User: What are the two sequences?

Advisor: The target, a CASTOR ACT domain-containing protein: MARMTLAVHSQLYSIHSFSPDASIAAEIFQQDMFFVGKTKDELSVVVPAELNLDSLEEESNWRCIEVIGPLGFSMTGILASVSGALADADISIFAISTFDTDYILVKRDKLSKAIIALKKKNYQITEY

The starting nanobody, numbered sequentially along its chain: QVQLAESGGGLVQAGGSLRLSCAASGRTNGIYFMGWFRQAPGKERDFVAGILINLGLIYYADSVKGRFTITRDNYKNTLYLQMDSLKPEDTAVYYCKGMLGHEGIVGMGPVWGQGTLVTVSS

User: Where do they meet?

Advisor: The binder's Phe33, Phe37, Phe47, Leu52 and Tyr59 surround the target's helical Phe29, while CDR1 and CDR3 reach nearby strands and loops. However plausible, all structures and binding effects here are computed, not measured.

User: Do serine in place of Gly30 and phenylalanine in place of Tyr59 improve the binder's binding?

Advisor: No, predicted binding is worse. Gly30 in CDR1 grazes target Asp100, and Tyr59 in CDR2 rests against target Ile24 and Phe29. The candidate has no reliable pose to explain the loss.

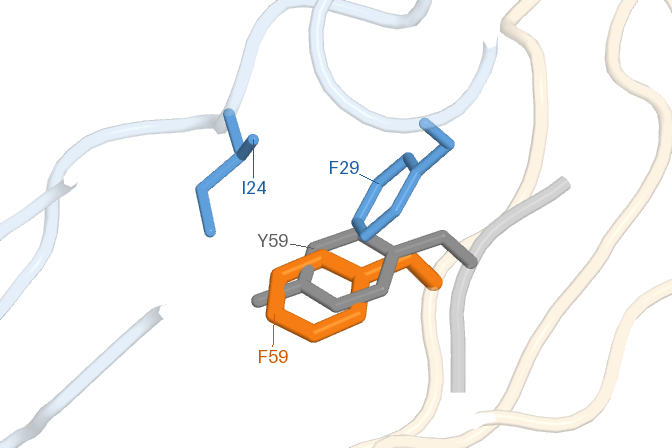
Phenylalanine replacing Tyr59 near target Ile24 and Phe29, with the old side chain gray, the new orange and target residues blue. Each close-up shows one of several predicted models, with close polar atoms joined by dashes; only those that persist from model to model count as bonds in the text.

User: With phenylalanine in place of Asn29, glutamate for Gly30, serine for Tyr32 and tyrosine for Asn54, does the binder hold on more tightly?

Advisor: Seemingly not; its predicted grip stays similar. Contacts with target Phe99, Phe34 and Phe35 lapse at positions 29 and 32, and Glu30 approaches the like-charged target Asp100. The pose shifts, perhaps compensating: binder His102 meets target Phe99, and binder Gly104 hydrogen-bonds to target Val36. The starting design stays.

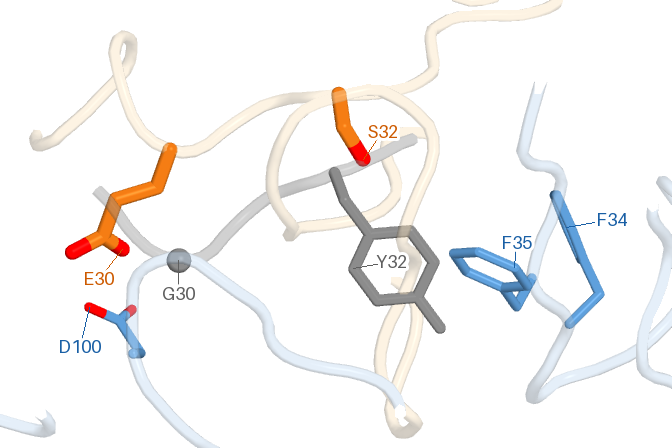
Serine replacing Tyr32 and glutamate replacing Gly30, with target Phe34, Phe35 and Asp100.

User: Would you expect alanine in place of Gly30 and tyrosine in place of Leu57 to help engagement?

Advisor: No, they should greatly hinder it. The originals only brush target Asp100 and Lys38, respectively, and the candidate cannot be placed reliably, so contacts offer no explanation.

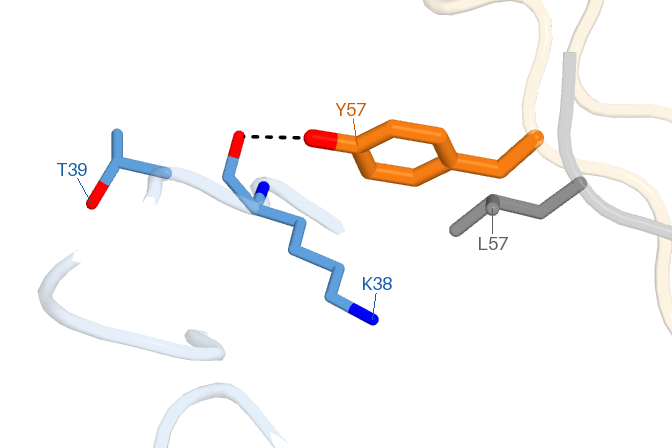
Tyrosine replacing Leu57 near target Lys38 and Thr39.

User: Do alanines in place of Leu55 and Gly101 hurt binding?

Advisor: Yes, badly, by prediction, leaving the pose uncertain. Shortening Leu55 may sacrifice contact with target Val36 and Lys38, or the methyl added at CDR3 position 101 may fit poorly beside target Thr98, Thr101 and Tyr103.

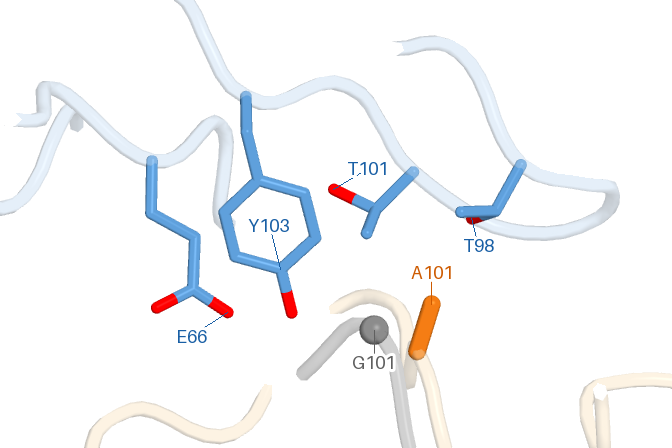
Alanine replacing Gly101 near target Glu66, Thr98, Thr101 and Tyr103.

User: Do tryptophan in place of Phe33 and serine in place of Leu100 improve binding?

Advisor: No, predicted binding is far worse, without a dependable pose. Phe33 nestles against target Phe29 and Phe34, where a larger ring may not fit. Leu100 hardly reaches target Tyr103, but could share the blame.

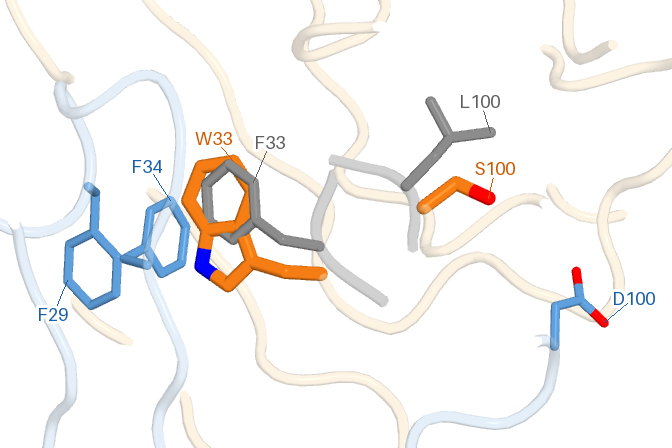
Tryptophan replacing Phe33 and serine replacing Leu100, with target Phe29, Phe34 and Asp100.

User: Does a candidate with arginine in place of Gly30, phenylalanine for Val106 and asparagine for Gly109 hold on more tightly?

Advisor: Seemingly not; its predicted grip loosens sharply and no clear pose emerges. Gly30 only skims target Asp100 and the other two lack steady contacts, so the cause is unclear.

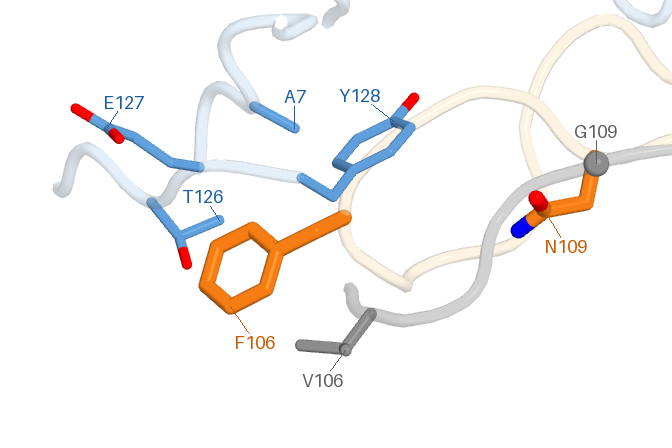
Phenylalanine replacing Val106 and asparagine replacing Gly109, laid onto the earlier pose, with target Ala7, Thr126, Glu127 and Tyr128.

User: Would you expect isoleucine in place of Leu52, phenylalanine for Tyr59 and lysine for Ile105 to help?

Advisor: Yes, they should help, making this the best design so far. Ile52 keeps target Val36 but loses Phe29, Phe59 retains target Ile24 and Phe29, and Lys105 gives up target Thr126. Binder Leu57 takes over target Lys38 from Leu55. Phenylalanine may suit its nonpolar neighbors, but the contacts don't clearly explain the gain.

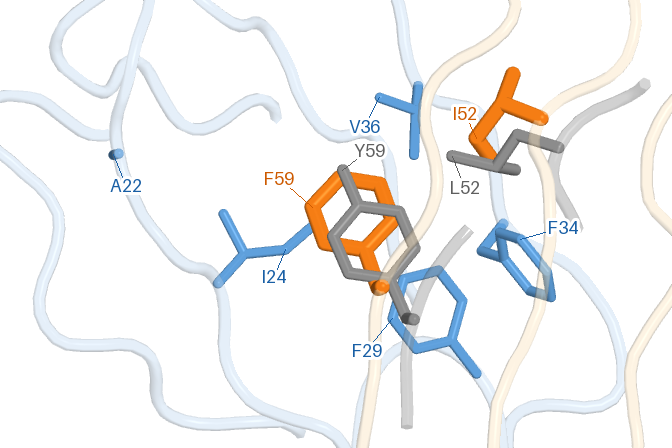
Isoleucine replacing Leu52 and phenylalanine replacing Tyr59, with target Ala22, Ile24, Phe29, Phe34 and Val36.

User: Do proline in place of Val106 and glutamate in place of Gly109 hurt binding?

Advisor: No, they are predicted to help, and both are kept. Where valine had no steady contact, Pro106 settles against target Ala7, Ile68 and Tyr128; its rigid, nonpolar ring plausibly anchors CDR3. Glu109 makes no lasting contact. Binder Tyr32 moves its hydrogen bond from the backbone of target Phe34 to that of Val36, and binder Lys65 bonds to target Ser23.

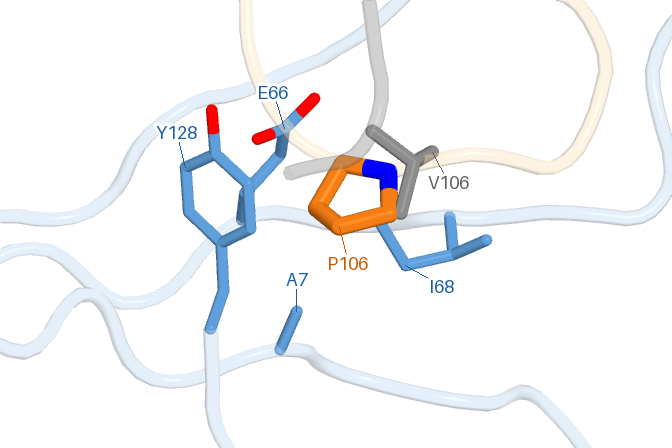
Proline replacing Val106 near target Ala7, Glu66, Ile68 and Tyr128.

User: Do valine in place of Ile53, glutamine for Met99, serine for Gly101 and alanine for Pro110 improve binding?

Advisor: Yes, by prediction, and all four carry forward. Gln99 keeps methionine's contact with target Phe34 and adds a hydrogen bond to the backbone of target Asp32, whose contact with position 110 lapses. Ser101 bonds to target Asp100, while Val53 makes no steady contact. The new bonds may explain the gain, though neither is tested alone.

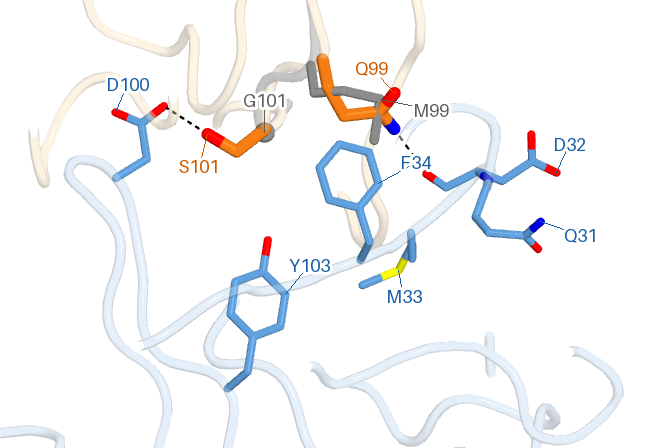
Glutamine replacing Met99 and serine replacing Gly101, with target Gln31, Asp32, Met33, Phe34, Asp100 and Tyr103.

User: With aspartate in place of Tyr32 and alanine in place of Ile52, does it hold on more tightly?

Advisor: Seemingly not; the modelled grip is far looser than in the best design so far. Tyr32 lies against target Phe34, Phe35 and Thr98 and bonds to Val36; aspartate keeps only Thr98. Ala52 scarcely reaches target Val36. Both probably leave nonpolar surface uncovered.

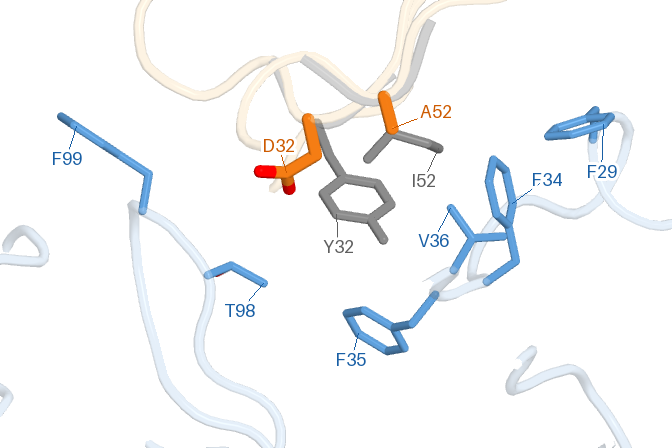
Aspartate replacing Tyr32 and alanine replacing Ile52, with target Phe29, Phe34, Phe35, Val36, Thr98 and Phe99.

User: Would you expect tyrosine in place of Phe59 and lysine in place of Gly107 to help?

Advisor: No, they should hinder engagement severely, and the pose becomes doubtful. Phe59 now sits among target Ile24, Phe29, Val36 and Leu43, and Gly107's backbone bonds to target Glu66. Since tyrosine served at 59 initially, crowding at 107 seems the likelier cause.

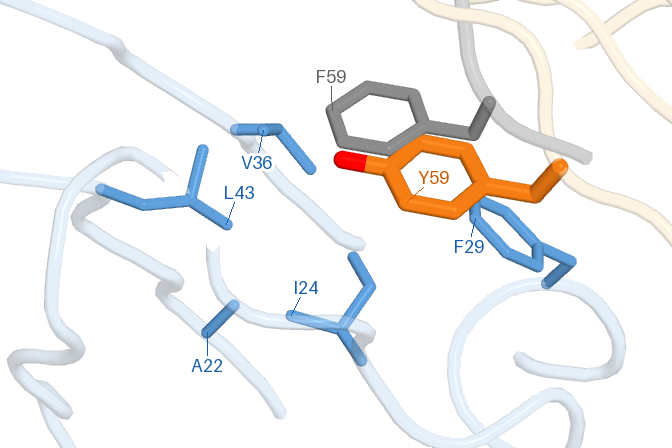
Tyrosine replacing Phe59 near target Ala22, Ile24, Phe29, Val36 and Leu43.

User: Do methionine in place of Gly30, phenylalanine for Tyr32 and leucine for Phe59 hurt binding?

Advisor: Yes, heavily, in the prediction, with no trustworthy pose. Phe32 lacks the hydroxyl that likely bonds to target Val36, Leu59 may underfill its hydrophobic patch, and Met30 adds bulk near target Asp100. Any could contribute.

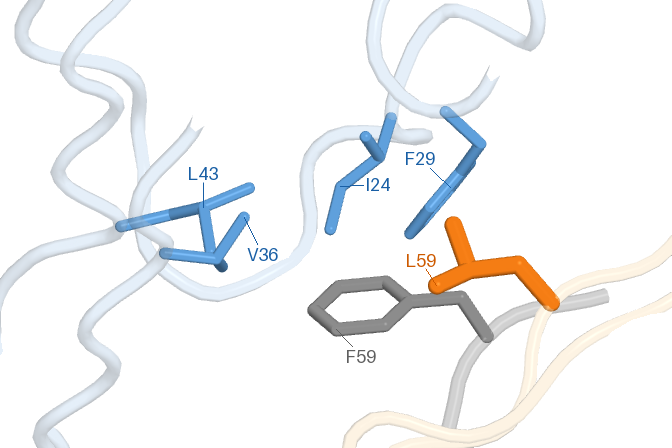
Leucine replacing Phe59 near target Ile24, Phe29, Val36 and Leu43.

User: Do glutamine in place of Arg27, asparagine for Tyr32, isoleucine for Leu55 and leucine for Gly107 improve binding?

Advisor: No, computed binding is much worse and the pose unresolved. This removes Arg27's salt bridge to target Asp100 and Tyr32's ring, and adds bulk beside target Glu66. Leu55 has only glancing contacts to lose. The effects cannot be separated.

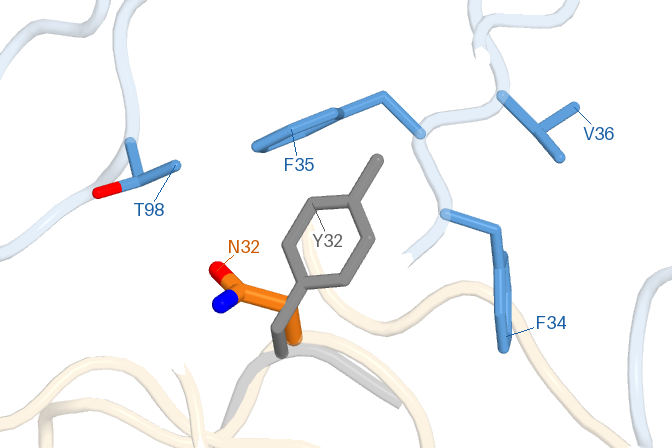
Asparagine replacing Tyr32 near target Phe34, Phe35, Val36 and Thr98.

User: Does a candidate with isoleucine in place of Tyr32, leucine for Ile52 and alanine for Gly107 hold on more tightly?

Advisor: Seemingly not; its predicted grip weakens greatly, with no settled pose. Leucine served at 52 before, so suspicion falls on losing Tyr32's ring and bond to target Val36, or adding even a methyl at 107.

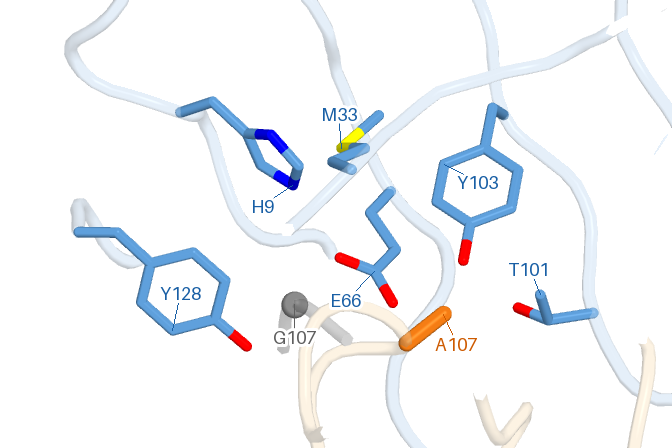
Alanine replacing Gly107 near target His9, Met33, Glu66, Thr101, Tyr103 and Tyr128.

User: Would you expect tyrosine in place of Gly104 and tryptophan in place of Gly107 to help?

Advisor: No, they should hinder engagement badly, and no convincing pose remains. These glycines lie by target Ile68 and Glu66, respectively, where large rings could keep CDR3 from approaching closely.

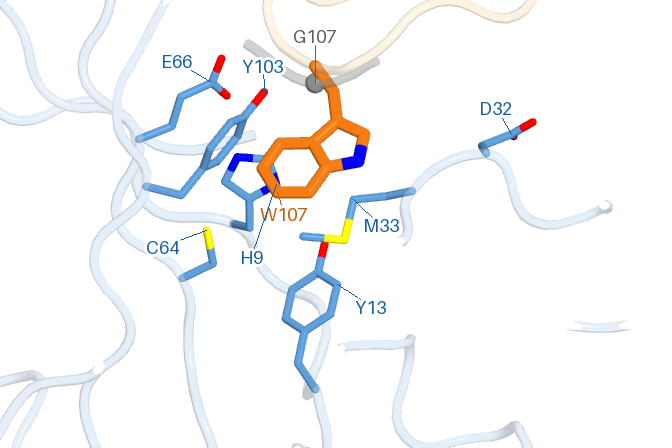
Tryptophan replacing Gly107 near target His9, Tyr13, Asp32, Met33, Cys64, Glu66 and Tyr103.

User: Do leucine in place of Gly104 and tyrosine in place of Lys105 hurt binding?

Advisor: Yes, predicted binding falls steeply. Leu104 meets target Gly69, where glycine brushed Ile68, and Tyr105, like lysine, only skims target Glu66 and Ile68. These contacts don't explain the drop; the loop may need glycine's flexibility.

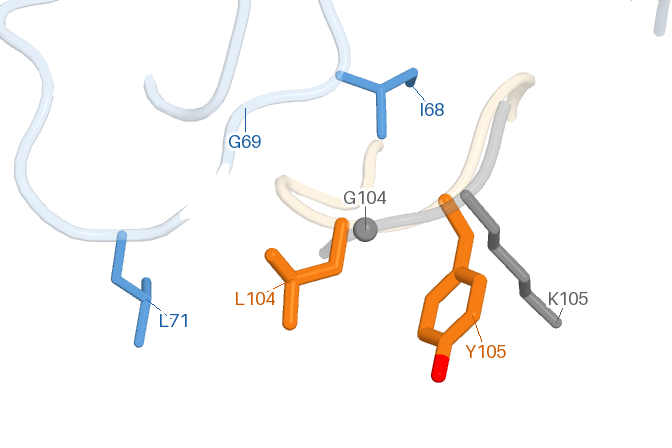
Leucine replacing Gly104 and tyrosine replacing Lys105, with target Ile68, Gly69 and Leu71.

User: Do histidine in place of Arg27 and serine in place of Gly30 improve binding?

Advisor: Yes, in the prediction, and both are kept. Position 27 loses its salt bridge to target Asp100, but Ser30 hydrogen-bonds to that residue. Binder Ser101 also settles against target Thr98, and binder Gly104 bonds backbone to backbone with target Ile68. Ser30 and Phe59 fared worse in the starting design, so their surroundings apparently matter.

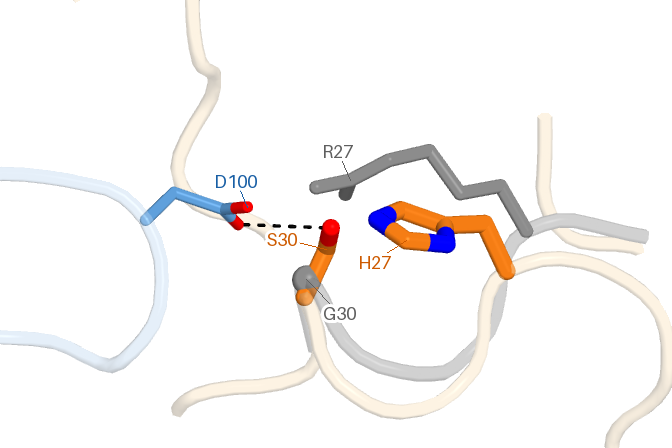
Histidine replacing Arg27 and serine replacing Gly30 near target Asp100.

User: Which design is best overall?

Advisor: That candidate, with a confidently modelled interface and far better predicted binding than the start: QVQLAESGGGLVQAGGSLRLSCAASGHTNSIYFMGWFRQAPGKERDFVAGIIVNLGLIFYADSVKGRFTITRDNYKNTLYLQMDSLKPEDTAVYYCKGQLSHEGKPGMEAVWGQGTLVTVSS

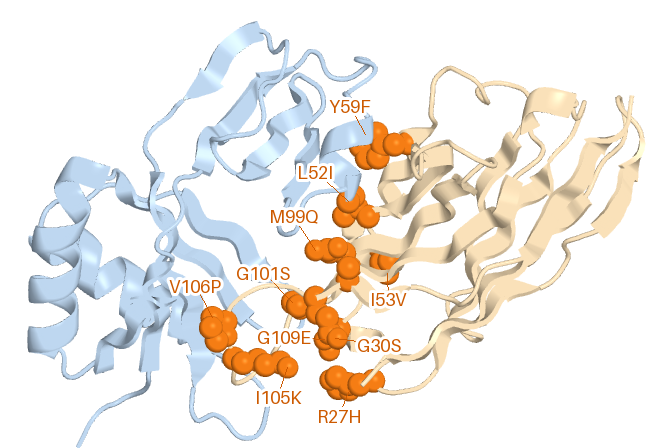
The final complex, target pale blue and binder pale orange, with side chains that differ from the start as orange spheres.

User: What does this target want from a binder?

Advisor: The predictions favor binder phenylalanines at 33, 37, 47 and 59 around target Phe29, isoleucine at 52 against target Val36, and tyrosine at 32, supplying both a ring and a hydrogen bond. They favor serines at 30 and 101 for target Asp100, glutamine at 99 for the backbone of target Asp32, and proline at 106 against target Ala7, Ile68 and Tyr128, with glycines at 104 and 107 letting the backbone bond to target Ile68 and Glu66.

They disfavor replacing those glycines, enlarging binder Phe33, shrinking Ile52 or Phe59, and losing Tyr32 in this pose. Because every candidate combines substitutions, each single-position preference remains an inference.